User: The target is a TetR/AcrR family fatty acid metabolism regulator from Thermosulfidibacter takaii: MPTTSISKTRRGDKRERILKAAEKVFASKGFYPARITDIAKEAGVAEGTIYIYFDSKEDLILSIFKDKFDEWMKVLKERLAACSSALEKLRTIIGTHFTTLYENPHLAQLIQIELRACSAFMRGGSAPEMRKYLRIIEEVLKEGKERGEFRSDFNEWLAARALLGIMDEMATVWVLKKRLSLPAIVDDVLEIFYKGIKGGV

The starting design is an 83-residue minibinder: MTLEEFIERMKELFERFGLDYEEKEKKIEEAKKKGKSEQEILILLAKFLHMGIHEVEDPDHKYDLFTLLKAVIYKAMELHEQQ

Computed backbone of the complex, before any changes:
Amino acid sequence: MPTTSISKTRRGDKRERILKAAEKVFASKGFYPARITDIAKEAGVAEGTIYIYFDSKEDLILSIFKDKFDEWMKVLKERLAACSSALEKLRTIIGTHFTTLYENPHLAQLIQIELRACSAFMRGGSAPEMRKYLRIIEEVLKEGKERGEFRSDFNEWLAARALLGIMDEMATVWVLKKRLSLPAIVDDVLEIFYKGIKGGV
Amino acid sequence: MTLEEFIERMKELFERFGLDYEEKEKKIEEAKKKGKSEQEILILLAKFLHMGIHEVEDPDHKYDLFTLLKAVIYKAMELHEQQ
Repeated sequence: MPTTSISKTRRGDKRERILKAAEKVFASKGFYPARITDIAKEAGVAEGTIYIYFDSKEDLILSIFKDKFDEWMKVLKERLAACSSALEKLRTIIGTHFTTLYENPHLAQLIQIELRACSAFMRGGSAPEMRKYLRIIEEVLKEGKERGEFRSDFNEWLAARALLGIMDEMATVWVLKKRLSLPAIVDDVLEIFYKGIKGGV
Repeated sequence: MTLEEFIERMKELFERFGLDYEEKEKKIEEAKKKGKSEQEILILLAKFLHMGIHEVEDPDHKYDLFTLLKAVIYKAMELHEQQ
């Protein structure tokens, strides 16, 4: 067996344990009160081991986000490829967004609350991921216009940001208030958004 | 909103929600005395608002603090883009 392959797998296992522990600690304690020692304890590793993989708390929380975003983007793209219409693709975007957060409460807390408060986020650390997601929404909207599913006279750049804003607000309300079920409102959100772009009166 | 308007709004929410503001006020004034940029002070406000979200129990209070936090974040990002 190649030594490089075995070493990479073992290193990946520790890295994943640290990220999983950090996600839990950040979600439960908050980003700023959380300490590297709390994460080390939760992960079952020495504090020095964390610094082998990550430079700071900021690097940790951004790394969690980037890794989860990459995994989620692959799932989203696979689901979109299976859709037969732009409207179905919009439902899939909203559904995948809400279901992922609803099924992963620690991740939802991290994305909606903890990540945004860190200085690395405010300095644009998540901008490439946000750009990729908005581009996907824009492409779905353009597809719907080209196929005649949506009216042709709206701005895709604006509409994509409006949709993301609606989803983001509903996710925030769920995380902070726990008064609604994200999976249960997928069709309501779709209906509100679609009526603005479907065409006709 | 100006930096001073953000600071005043945060003070109002902290006082209304029973959160300790005195220590935060001292740190804000210390940052100003050290010549920290507007963006650096906004990042400090974001930290304090985030801590407040974890300290309050009422979901509506959490939401009000987050709404101000979001506005602070957008301003800080705007200033970063101007650099």

How does it sit?

Model: Its third helix lies against target Tyr32, Glu114 and Met122, while its fourth runs from target Lys177 past Glu169 and Arg116 to Arg123. All structures and binding effects here come from computational prediction, not laboratory measurement.

User: What do H50S, Y63A and M77Y do together?

Model: Binder His50 and Tyr63 hydrogen-bond to target Glu114 and Glu169 respectively, and Met77 touches target Met122. The variant is predicted to be very harmful, with no reliable placement on the target. Lost packing may contribute, but no single substitution can be blamed.

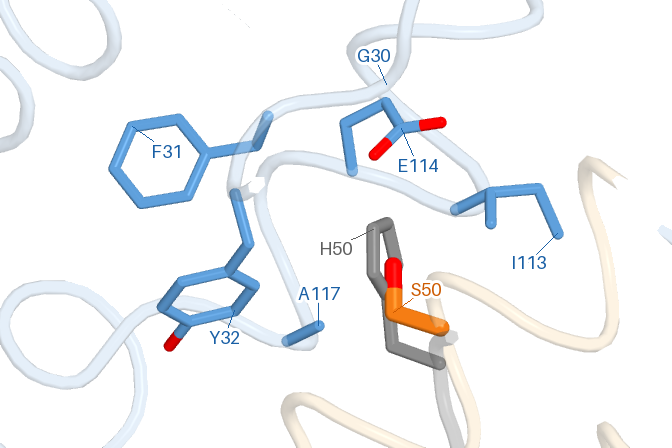
H50S near target Tyr32 and Glu114, with the old side chain gray, the new one orange and target residues blue. The close-ups each come from a single predicted structure, whose polar contacts are dashed; the discussion ignores those that don't recur across predictions.

User: And K32I?

Model: Binder Lys32, in the second helix, has no lasting target contact. This substitution is predicted to be harmless but brings no gain, so it is not kept. Isoleucine also stays off the interface, which probably explains why.

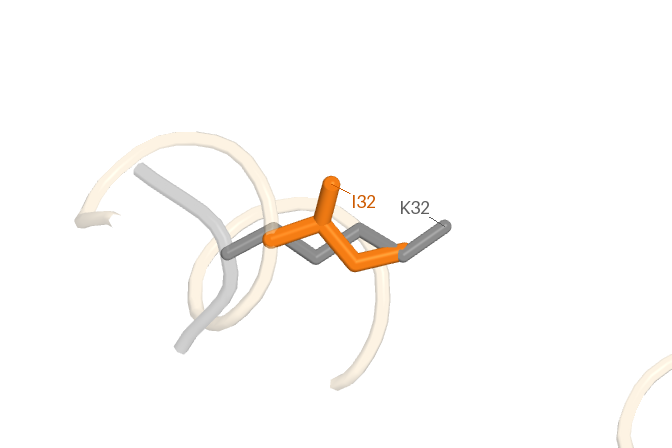
K32I, with no target residue close enough to draw.

User: What about Q39V, I73M and H80Y?

Model: Binder Gln39 grazes target Met122 and Arg123, Ile73 rests on target Arg116, Phe121 and Met122, and His80 hydrogen-bonds to the backbone of target Arg123. Predicted to be helpful, this becomes the best design so far. Met73 keeps the same partners, Tyr80 lies against target Met122 and Arg123, and Val39 makes no stable contact. Flexible methionine and a larger ring may fit this patch better.

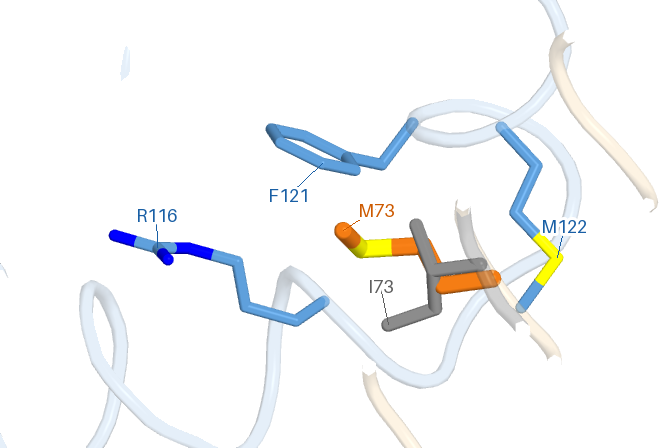
I73M beside target Arg116, Phe121 and Met122.

User: Building on that, H50N, F66K, M73Q and Y80H?

Model: Binder His50 bonds to target Glu114, Phe66 covers target Ile113 and Leu176, and Met73 and Tyr80 flank target Met122. The set is predicted to be harmful and is dropped. Asn50 retains the bond, but Lys66 brings positive charge near target Arg116, Gln73 loses that arginine, and His80 loses the methionine. Repulsion and thinner packing are plausible causes.

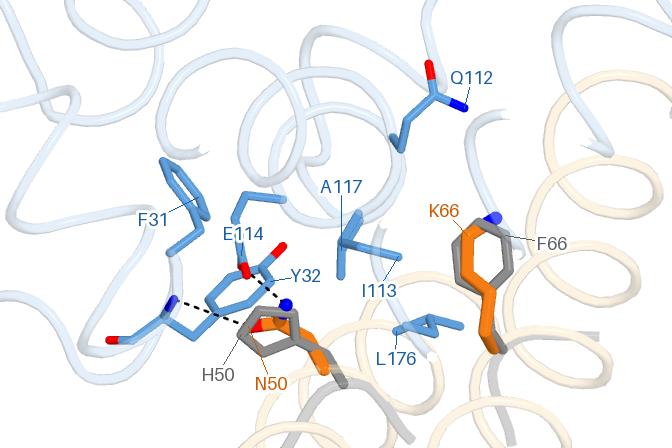
H50N and F66K with target Tyr32, Ile113, Glu114 and Leu176.

User: How do P59Y, Y63W and F66T fare?

Model: Binder Pro59 touches target Lys177, Tyr63 bonds to target Glu169, and Phe66 meets target Leu176. They are predicted to be strongly harmful, leaving no trustworthy complex. Perhaps the bigger rings crowd this end of the fourth helix.

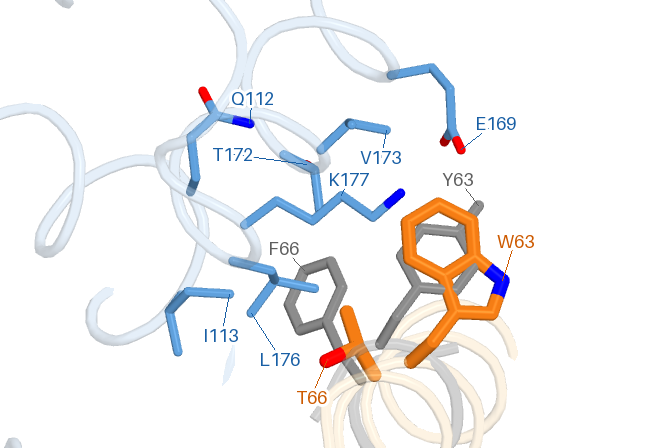
Y63W and F66T near target Ile113, Glu169 and Lys177.

User: What of A46S, K62E, M73L and Y80W?

Model: Binder Ala46 skims target Ala117 and Met122, Lys62 skims target Leu176, and Met73 and Tyr80 press against target Met122. This variant is predicted to be very harmful. Its position is too uncertain for contacts to explain the loss.

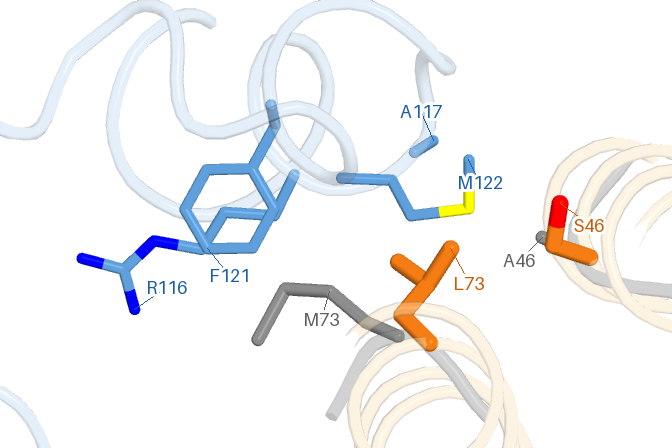
M73L and A46S around target Ala117, Phe121 and Met122.

User: And D60E, K62L, F66P and Y80E?

Model: Binder Asp60 forms a salt bridge with target Lys177, Lys62 and Phe66 border target Leu176, and Tyr80 meets target Met122 and Arg123. The combination is predicted to be severely harmful, with no dependable binding mode. Proline lacks a backbone amide hydrogen and may disrupt the fourth helix.

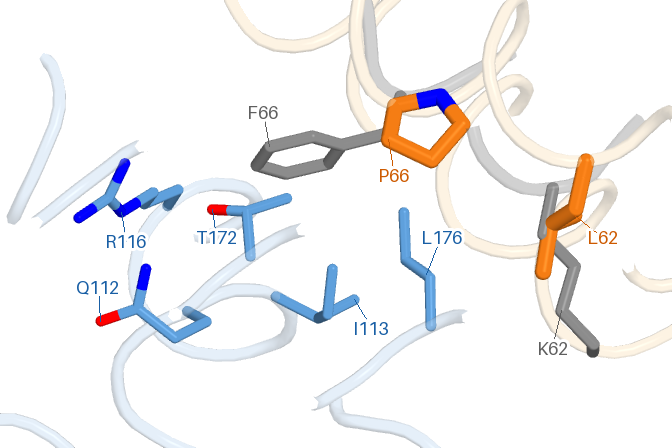
F66P and K62L near target Ile113 and Leu176.

User: What happens with K62A, K70L and M73Y?

Model: Binder Lys62 and Lys70 brush target Leu176 and Glu169 respectively, while Met73 nestles against target Arg116, Phe121 and Met122. These are predicted to be very harmful. No clear arrangement emerges, possibly because rigid tyrosine fits poorly in methionine's place.

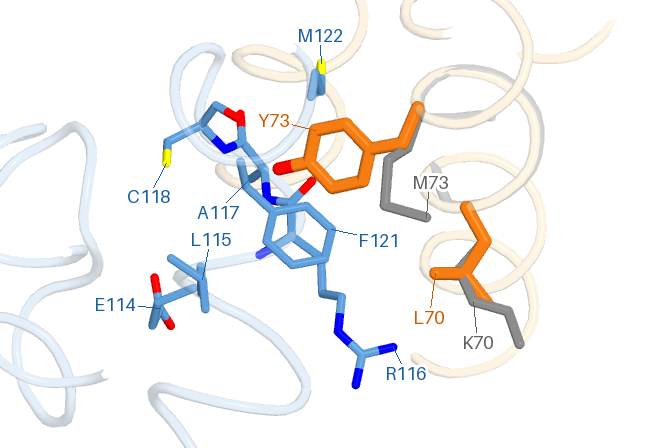
M73Y and K70L laid onto the earlier design's pose, near target Arg116, Phe121 and Met122.

User: How about M10L, K24Y, I43Y and F66A?

Model: Binder Met10 and Lys24 lie off the interface, Ile43 touches target Ser119, and Phe66 covers target Gln112, Ile113, Thr172 and Leu176. The variant is predicted to be helpful and is carried forward. Leu10 and Tyr24 stay out of contact and Ala66 hardly reaches the target, but Tyr43 adds target Met122. Binder Ile53 now meets target Ile113, and Lys70 pairs with target Asp168, though near the like-charged Arg116. These gains may outweigh losing phenylalanine.

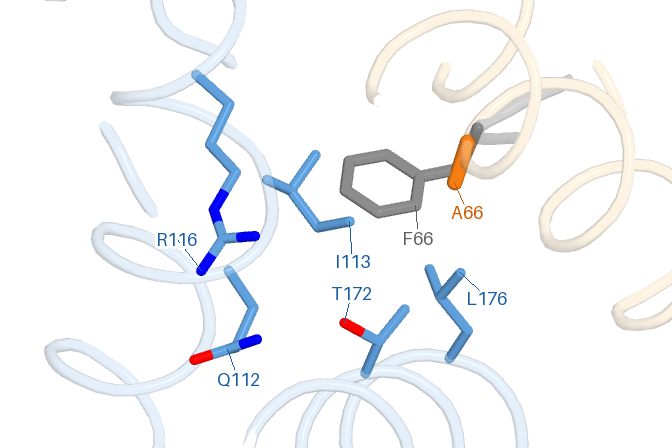
F66A facing target Ile113, Thr172 and Leu176.

User: What does A71D do alone?

Model: Binder Ala71 has no persistent target contact. Replacing it is predicted to be helpful, giving a new best design so far. Asp71 has none either, although binder Tyr63 gains target Thr172 and binder Leu69 gains target Arg116. The effect may be indirect.

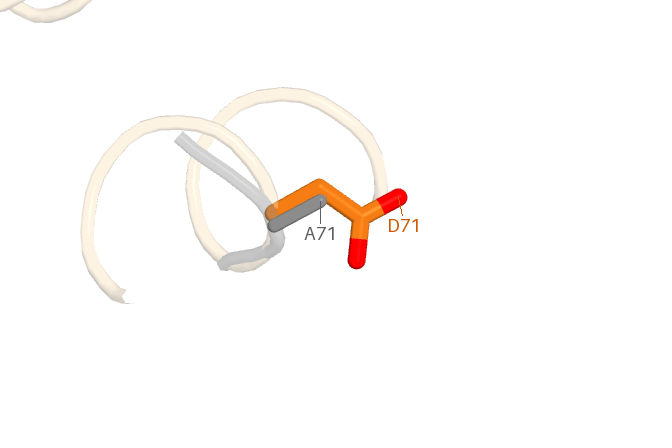
A71D, with no target residue within drawing range.

User: And Y43L, L69I and M77D?

Model: Binder Tyr43 spans target Ser119, Met122 and Arg123, Leu69 touches target Arg116 and Ala117, and Met77 rests on target Met122. Together they are predicted to be highly harmful. Leu43 keeps only the serine, while Ile69 and Asp77 make glancing contacts. Reduced packing and a charge beside nonpolar methionine are likely reasons.

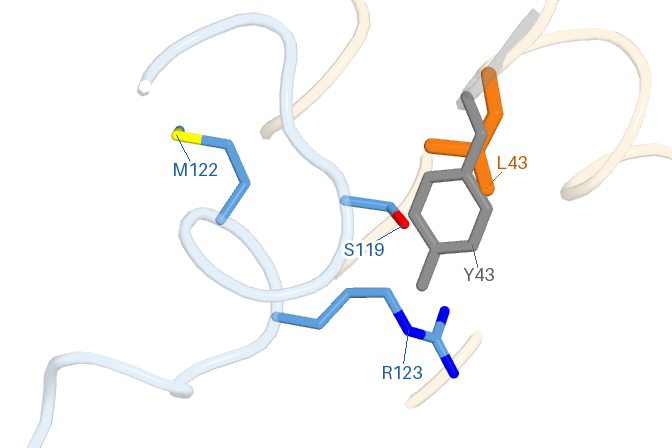
Y43L beside target Ser119, Met122 and Arg123.

User: What about K47Y, H50Y, H54L and M77E?

Model: Binder Lys47 lies on target Tyr32, both histidines bond to target Glu114, and Met77 meets target Met122. This set is predicted to be very harmful and yields no credible placement. Leucine cannot hydrogen-bond through its side chain, and glutamate may suit the methionine poorly.

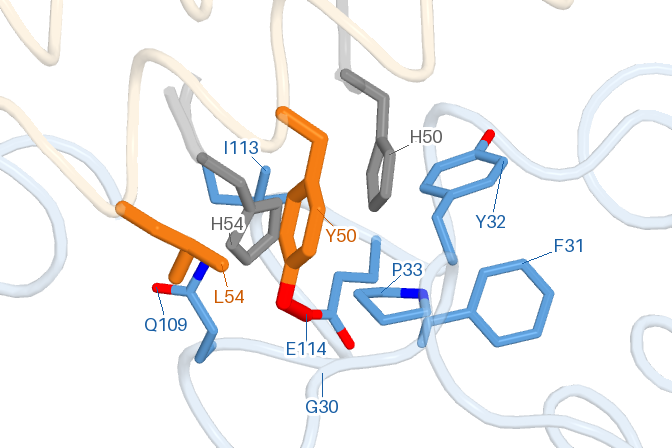
H50Y and H54L near target Gly30, Tyr32 and Glu114.

User: How do Y43H, H54D, D60W and Y63W compare?

Model: Binder Tyr43 touches target Met122, while His54, Asp60 and Tyr63 make polar links to target Glu114, Lys177 and Glu169 respectively. The substitutions are predicted to be severely harmful, and the complex is unresolved. Those links could all suffer, with Asp54 possibly repelling target Glu114.

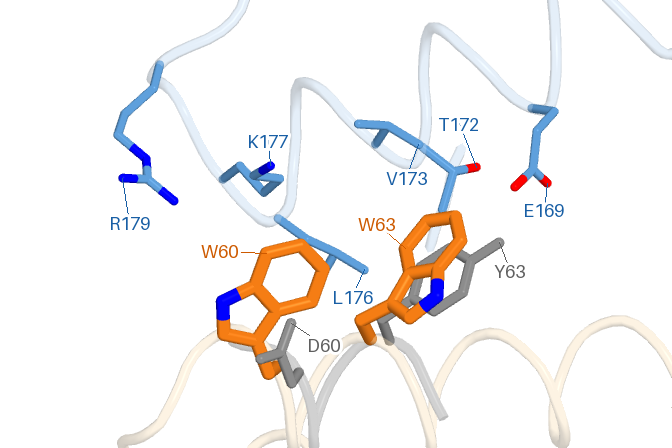
Y63W and D60W near target Glu169 and Lys177.

User: And E40D, H50S and D64E?

Model: Binder Glu40 and Asp64 lack stable target contacts, whereas His50 bonds to target Glu114 and the backbone of target Phe31. The variant is predicted to be helpful and is retained. Ser50 only grazes the target, but binder Met51 gains target Tyr32 and binder His54 settles against target Glu114. Serine may make room for its neighbours, though its effect is not isolated. The earlier loss involving H50S therefore more likely reflects Y63A or M77Y, although the background differs.

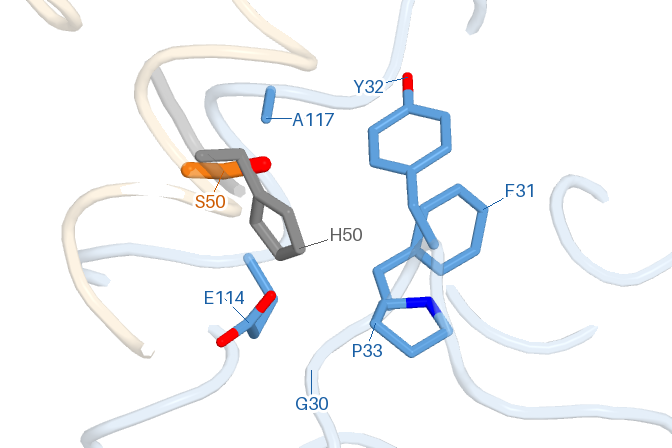
H50S beside target Phe31, Tyr32 and Glu114.

User: What do K47Q, K70A and M73A do?

Model: Binder Lys47 touches target Tyr32, Lys70 pairs with target Asp168, and Met73 meets target Arg116, Phe121 and Met122. Changing them is predicted to be harmful. Gln47 keeps its partner, but the salt bridge disappears and Ala73 reaches only the methionine, which probably accounts for the decline.

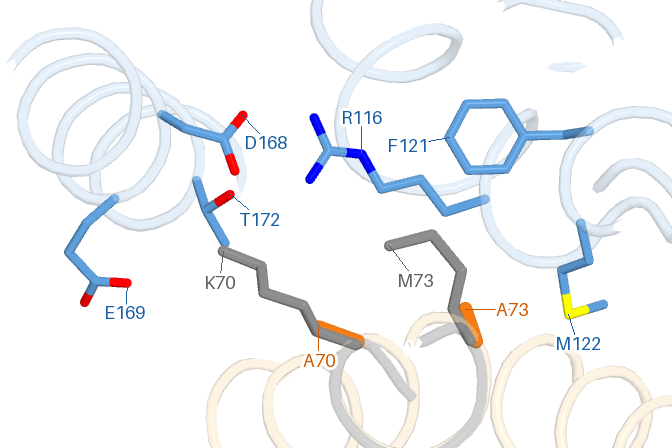
M73A and K70A near target Arg116, Phe121 and Asp168.

User: And M77S?

Model: Binder Met77 leans on target Met122. The substitution is predicted to be harmful. Ser77 hydrogen-bonds to that residue's backbone, apparently too little compensation for the lost nonpolar packing.

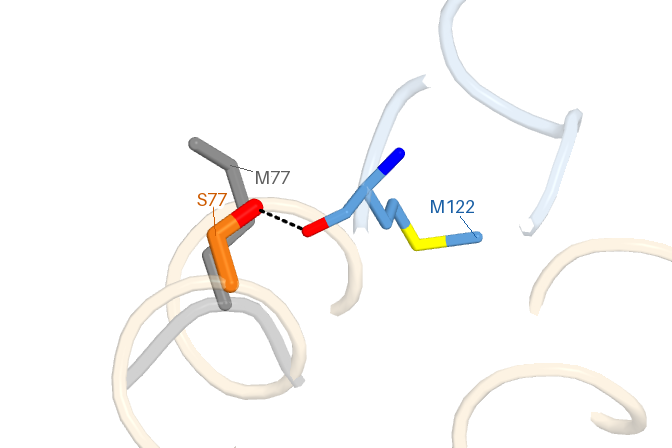
M77S beside target Met122.

User: Which design is best overall?

Model: The one combining M10L, K24Y, Q39V, E40D, I43Y, H50S, D64E, F66A, A71D, I73M and H80Y, predicted to be far better than the start: MTLEEFIERLKELFERFGLDYEEYEKKIEEAKKKGKSEVDILYLLAKFLSMGIHEVEDPDHKYELATLLKDVMYKAMELYEQQ

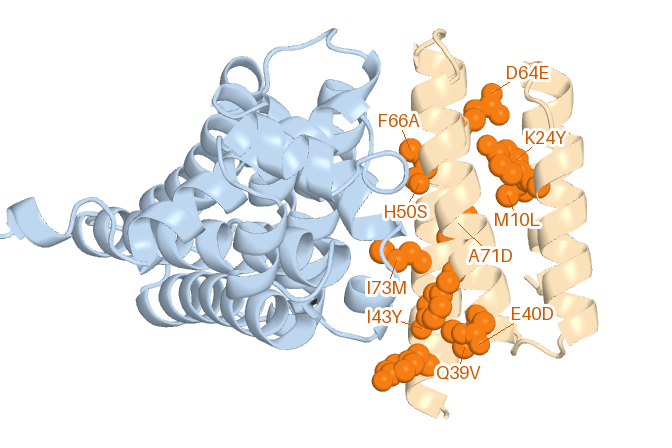
The final complex, with the target pale blue, the binder pale orange and side chains differing from the start as orange spheres.

User: What does this target want from a binder?

Model: The predictions favor substantial nonpolar or aromatic side chains along target Arg116 to Arg123, here binder Tyr43, Leu69, Met73, Met77 and Tyr80. They also favor polar partners: binder His54 for target Glu114, Asp60 for target Lys177, Tyr63 for target Glu169, and Lys70 for target Asp168. Of these, only Met77 is changed alone, so the others are less certain.

Binder positions 50 and 66 can be small despite their extensive starting contacts. The predictions disfavor serine at 77 and, within combined changes, acidic residues there, shrinking or stiffening Met73, tryptophan at 63, and lysine or proline at 66.